Biochemist: What surface of the target does this binder cover?

Structural biologist: A largely helical face of a uS7 domain-containing small ribosomal subunit protein from Cryptophyceae, with hydrophobic side chains flanked by basic ones. The binder is a three-helix miniprotein of 63 residues. Every structure and change in binding here is computed, not measured.

Biochemist: The target sequence is: MSVNIKKKLLISAYLKLFLKQGKQGKTEKLLKLSFSNLKKIKQMNPLLLFLDFIKKARPFCEVKSLRIRGSIQKIPVIIKQNRQKSLVLRWLLTNTVSRNEKTIVESLSKELIETVALQSRTIKVCDEMHKSAELNKIFIQFKN

The starting binder is: MSEEEKEEELMDEIEELLKKAEENGSLSKKEMRALMVKVIALIIGLPKEEVDRILKDVLGIDN

Is G45L predicted to be an upgrade?

Structural biologist: No, a large downgrade. Binder Gly45, in the loop after helix 2, makes a backbone hydrogen bond to target Lys85. With leucine there is no reliable pose, so perhaps a greasy branch suits this polar spot poorly.

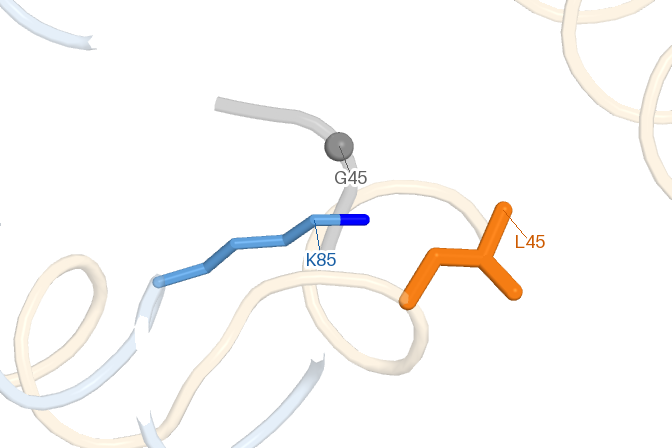
G45L laid onto the earlier pose near target Lys85, with the old residue gray, the new one orange and target residues blue. The close-ups each come from a single predicted structure, whose polar contacts are dashed; the text counts only contacts that most of the models share.

Biochemist: How does L42Q stack up against the starting design on predicted binding?

Structural biologist: Roughly level. Binder Leu42, in helix 2, rests against target Lys7 and hydrogen-bonds to it through the backbone. Glutamine does both too, which may explain the tolerance, though binder Met11 loses touch with that lysine. We keep leucine.

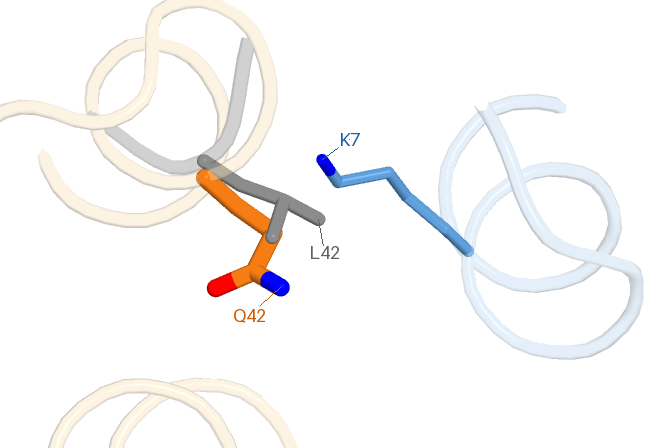
L42Q beside target Lys7.

Biochemist: What would you anticipate from I44R+I54W+N63H?

Structural biologist: A steep predicted decline, with no dependable pose. Binder Ile44 had contacted target Phe50, Ile54, Lys85 and Leu89, while the binder's own Ile54 lay against target Ser86, Leu89 and Arg90. Binder Asn63 hardly reached the target. Burying a charge or adding bulk could each disrupt packing, but the effects are inseparable.

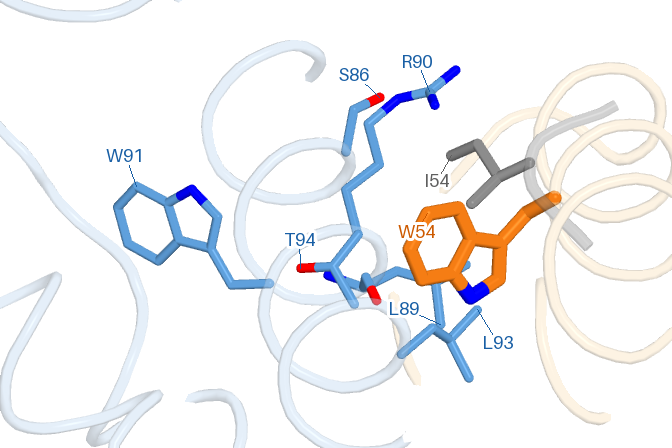
I54W laid onto the earlier pose near target Ser86, Leu89 and Arg90.

Biochemist: Is R33F an upgrade in the predictions?

Structural biologist: Yes, a large one. Binder Arg33, in helix 2, only grazed target Glu28. Phenylalanine nestles against target Leu93, Thr96, Val97 and Ile104, a mostly nonpolar patch that plausibly welcomes an aromatic ring. The binder shifts, giving up contacts with target Leu17 and Gln21, while its Lys29 and Met32 reach target Ile104 and its Met36 reaches target Leu93. This becomes the best design so far.

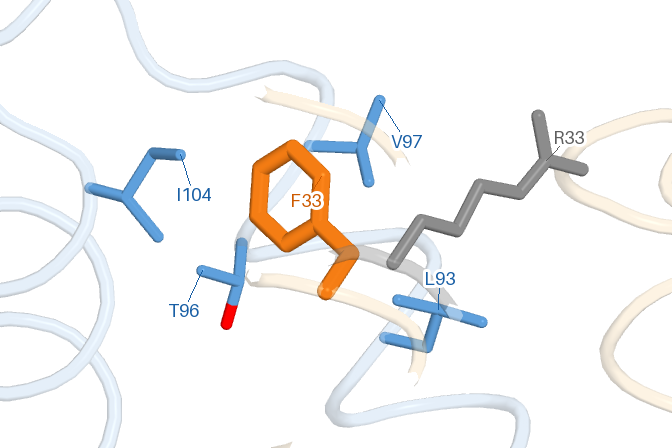
R33F with target Leu93, Thr96, Val97 and Ile104, the old binder laid onto the new pose.

Biochemist: How does V39T compare with that design on modelled binding?

Structural biologist: About level. Binder Val39, in helix 2, leans on target Tyr14, and the similarly shaped threonine does likewise. Binder Leu42 picks up target Ile11 without evident benefit, so valine stays.

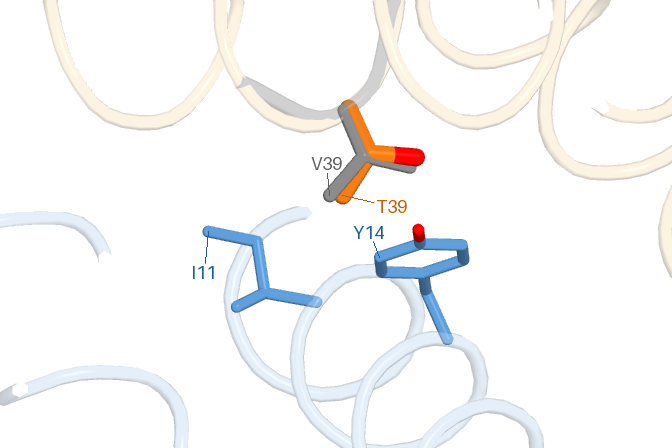
V39T near target Ile11 and Tyr14.

Biochemist: What do you expect of M36R+L55M+L59A?

Structural biologist: A sharp fall in predicted binding. Binder Met36 had contacted target Leu93 and Leu108; in helix 3, binder Leu59 also met Leu93, and binder Leu55 brushed it. No trustworthy pose remains. Losing nonpolar cover around that leucine is a plausible cause, though this round singles out no replacement.

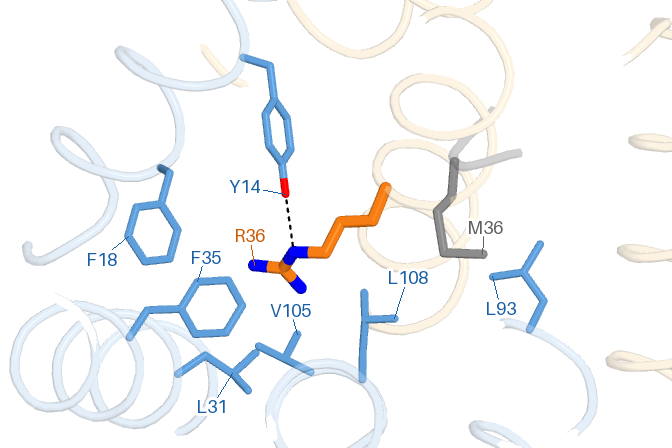
M36R among target residues including Tyr14, Leu93 and Leu108.

Biochemist: Would I40T be a predicted upgrade?

Structural biologist: No, a downgrade. Binder Ile40, in helix 2, touches target Phe50 and Leu89, whereas threonine retains only Leu89. A smaller, more polar side chain probably fills this hydrophobic site less well, and new contacts with target Leu10 and Leu17 elsewhere do not compensate.

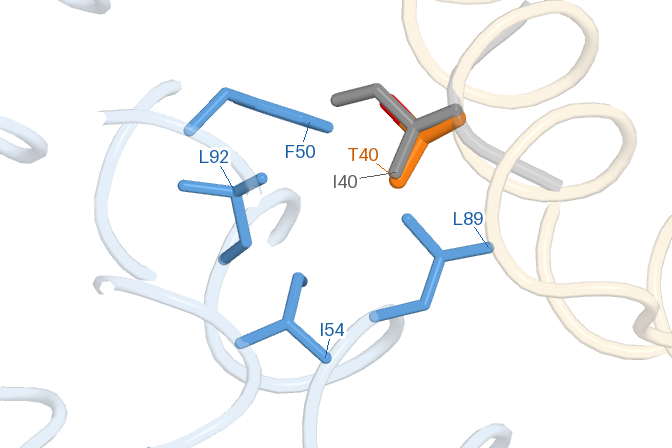
I40T near target Phe50 and Leu89.

Biochemist: Where does M11Q+V39M+I43D stand against the best design so far?

Structural biologist: Far behind on predicted binding. Binder Met11, in helix 1, spanned target Val3, Lys6, Lys7 and Leu10; glutamine keeps only Leu10. Binder Met39 holds target Tyr14 and adds Ile11. At binder position 43, aspartate trades target Ile11 and Leu47 for Leu51. A carboxylate among hydrocarbons looks costly, but the blame may be shared.

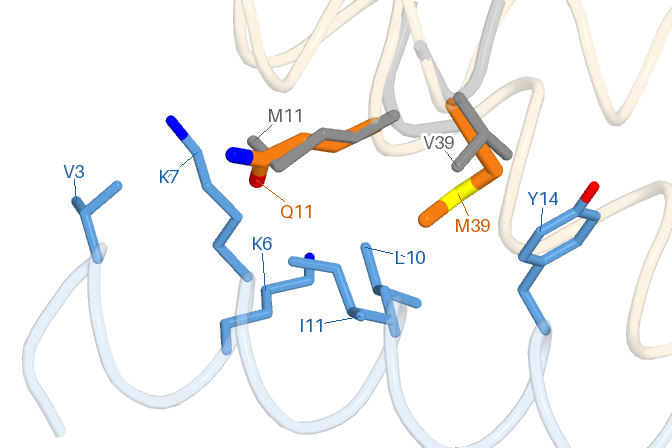
M11Q and V39M near target Val3, Lys6, Lys7, Leu10, Ile11 and Tyr14.

Biochemist: What outcome would you anticipate for M11V+E50Y+I54Y?

Structural biologist: A large predicted decline, without a credible pose. Valine may be too short for binder Met11's reach across the target's first helix. The tyrosines replace binder Glu50, which hydrogen-bonded to target Ser86, and binder Ile54, which sat against target Ser86, Leu89 and Arg90. Any of these could be responsible.

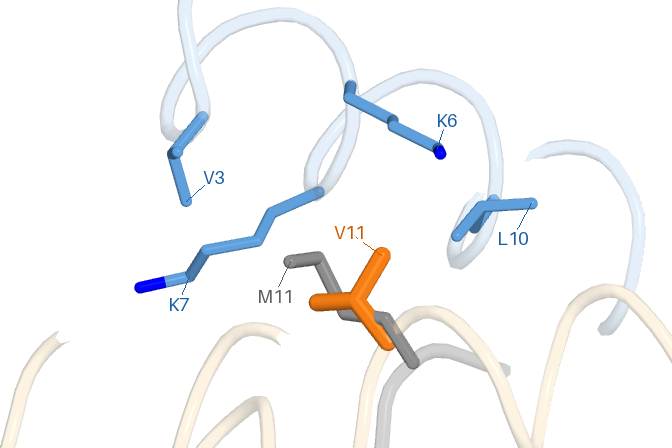
M11V near target Val3, Lys6, Lys7 and Leu10.

Biochemist: Is F33K an upgrade, as modelled?

Structural biologist: No, a major downgrade. The binder's ring leaves target Leu93, Thr96, Val97 and Ile104, and lysine instead makes a backbone hydrogen bond to target Glu28. The binder slides back toward target Leu17 and Gln21. Lysine and arginine both miss the nonpolar patch, suggesting that Phe33 anchors the binder there.

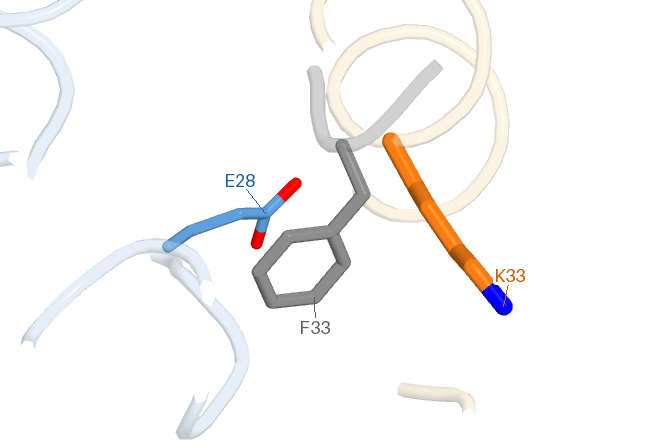
F33K with target Glu28, the old binder laid onto the new pose.

Biochemist: How does M32R stack up against the best design so far?

Structural biologist: Roughly level in the predictions. Binder Met32, in helix 2, lies against target Ile104, and so does arginine, presumably through its aliphatic stem. Binder Leu42 gains target Ile11 while binder Leu18 loses target Tyr14. Methionine stays.

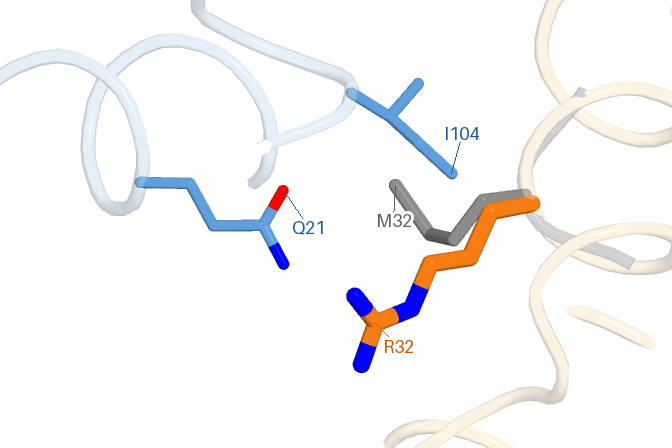
M32R near target Gln21 and Ile104.

Biochemist: What would you expect from V37I+L55F+L59E?

Structural biologist: A predicted decline. In helix 2, binder Ile37 keeps valine's contacts with target Leu89 and Leu93 and adds Leu108. But binder Phe55 and Glu59 make no consistent target contact, where the leucines had brushed or pressed on Leu93. Binder Phe33 also loses target Thr96. The losses may outweigh the gain, though no replacement is isolated.

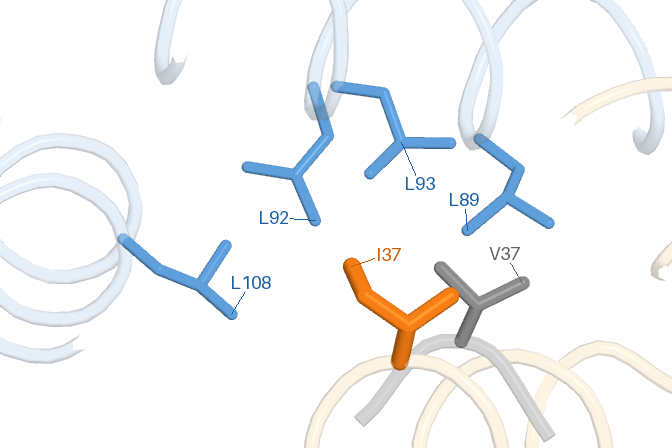
V37I near target Leu89, Leu92, Leu93 and Leu108.

Biochemist: Is M32R+L46I+D57E predicted to be an upgrade?

Structural biologist: No, a large downgrade. Binder Arg32 now leaves target Ile104 and skims Gln21. In the loop, binder Ile46 keeps target Lys85 but swaps Ser86 for Leu89. Binder Glu57 retains aspartate's salt bridge to target Arg90 but not its packing. Since M32R alone is neutral, I suspect the other replacements or the combination.

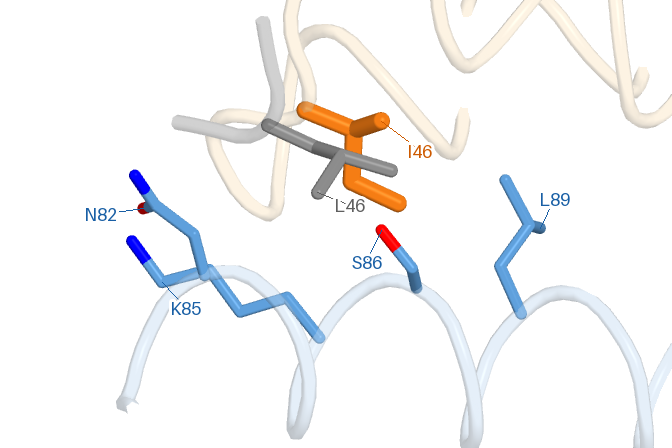
L46I near target Asn82, Lys85, Ser86 and Leu89.

Biochemist: How does I14A+L35N+I40V compare with the best design so far?

Structural biologist: It falls far behind on predicted binding, with no convincing pose. Binder Ile14 had contacted target Leu10, binder Leu35 target Tyr14, and binder Ile40 target Phe50 and Leu89. Each replacement removes hydrophobic surface, which could loosen both the interface and the binder's own core.

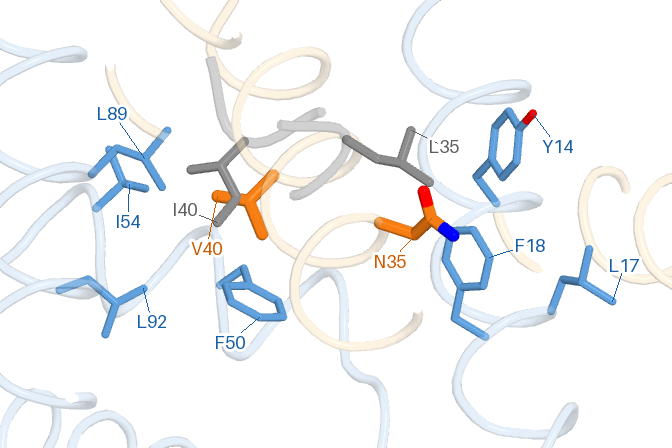
I40V and L35N near target Tyr14, Phe50 and Leu89.

Biochemist: What would you anticipate for L59F?

Structural biologist: A large drop in predicted binding. At binder position 59, phenylalanine keeps leucine's contact with target Leu93 and adds Val97. Yet binder Met36 loses target Leu93, Phe33 loses target Thr96, and Lys29 loses target Ile104. The ring may crowd the patch that helix 2 already occupies.

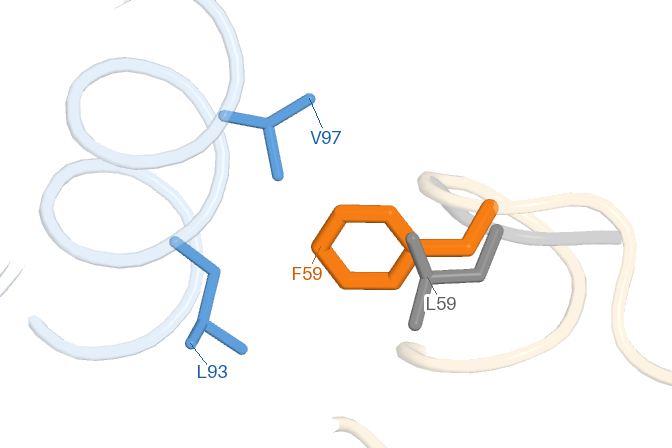
L59F beside target Leu93 and Val97.

Biochemist: Is M36R alone an upgrade?

Structural biologist: No, a predicted downgrade, though milder than when combined with L55M+L59A. Binder Arg36 keeps target Leu108, meets Phe18 and hydrogen-bonds to Tyr14 and Ser109. However, it gives up methionine's contact with target Leu93, which binder Phe33 also loses. The polar bonds apparently do not repay the lost packing.

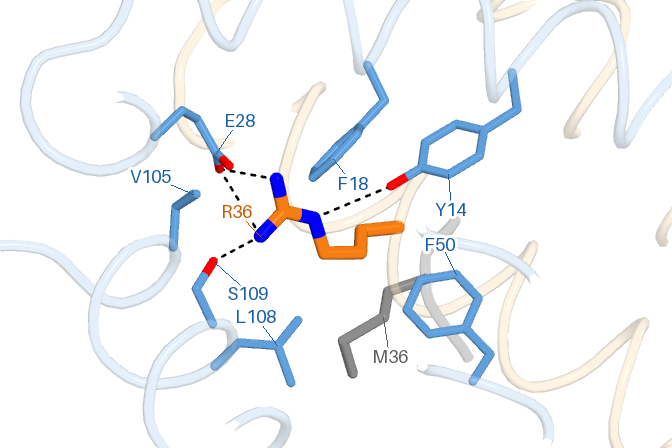
M36R near target Tyr14, Phe18, Leu108 and Ser109.

Biochemist: How does M32R+V39T+G45D stack up against the best design so far?

Structural biologist: Ahead on predicted binding, so all three replacements carry forward. Binder Arg32 and Thr39 preserve the contacts with target Ile104 and Tyr14, respectively. Binder Gly45, which by now only grazed target Asn82 and Lys85, becomes an aspartate that forms a salt bridge with target Lys7. The other two replacements are neutral individually, so that bridge is the likeliest source of the gain, although G45D never appears alone.

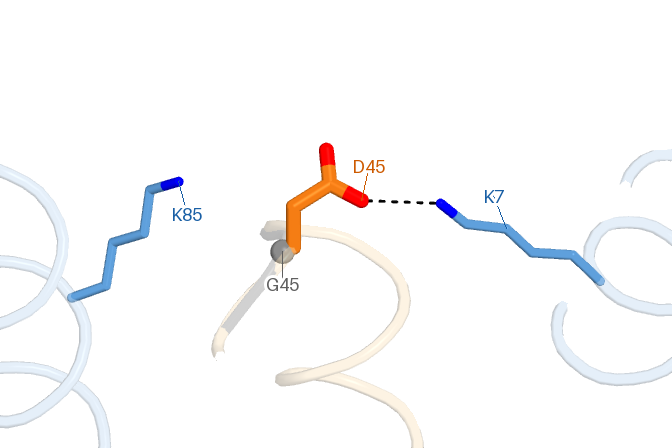
G45D near target Lys7 and Lys85.

Biochemist: What would you expect from D45Q on that design?

Structural biologist: A steep predicted decline. Glutamine removes the charge that paired binder Asp45 with target Lys7, and no reliable pose survives. Leucine also fares badly here while glycine is tolerated, suggesting that a side chain in this spot needs to be short, acidic or both.

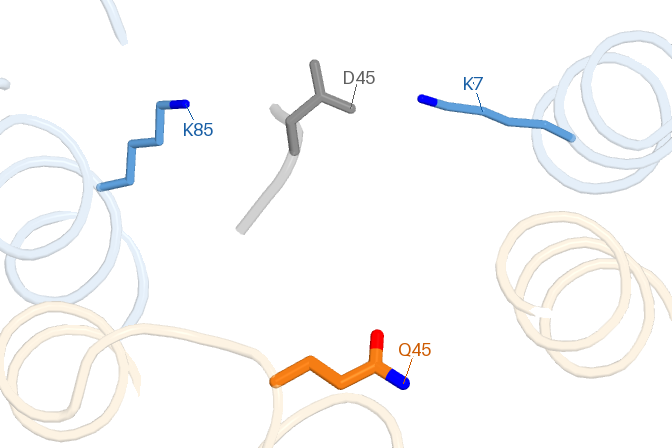
D45Q laid onto the earlier pose near target Lys7 and Lys85.

Biochemist: Which design is best overall?

Structural biologist: The one carrying M32R+R33F+V39T+G45D, which has a confidently modelled interface and is predicted to bind far better than the start. Its sequence is: MSEEEKEEELMDEIEELLKKAEENGSLSKKERFALMVKTIALIIDLPKEEVDRILKDVLGIDN

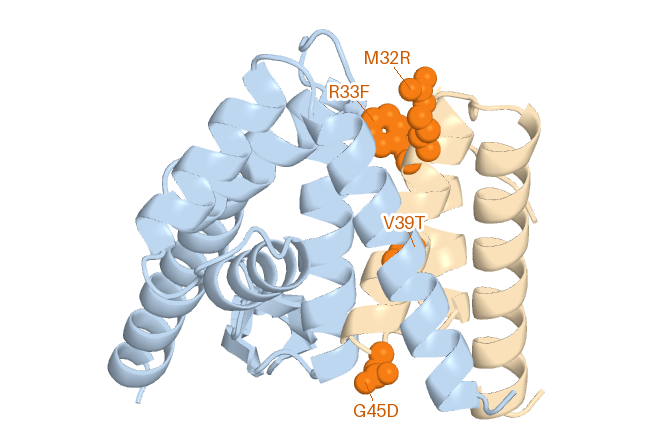
The final complex, with the target pale blue, the binder pale orange and side chains that differ from the start as orange spheres.

Biochemist: So what does this target want from a binder?

Structural biologist: The predictions favor a hydrophobic center with acidic edges. Most clearly, they favor phenylalanine at binder position 33, against target Leu93, Thr96, Val97 and Ile104. They also favor binder Met36 and Leu59 on target Leu93, and binder Ile40 on target Phe50 and Leu89. Binder Met11, Ile43, Ile44 and Ile54 look worth keeping nonpolar and similar in size, though that evidence comes from combined replacements.

At the edges, they favor binder Asp45 facing target Lys7. The modelled interface also pairs binder Glu7 with that lysine, Asp12 and Glu15 with target Lys6, and Asp57 with target Arg90. Binder positions 32, 39 and 42 accept the polar replacements tried singly, which preserve their contacts.

The predictions argue against basic side chains at binder positions 33 and 36, threonine at 40, an aromatic ring at 59, and leucine or glutamine at 45. An added contact is little help if it displaces the hydrophobic packing around target Leu93.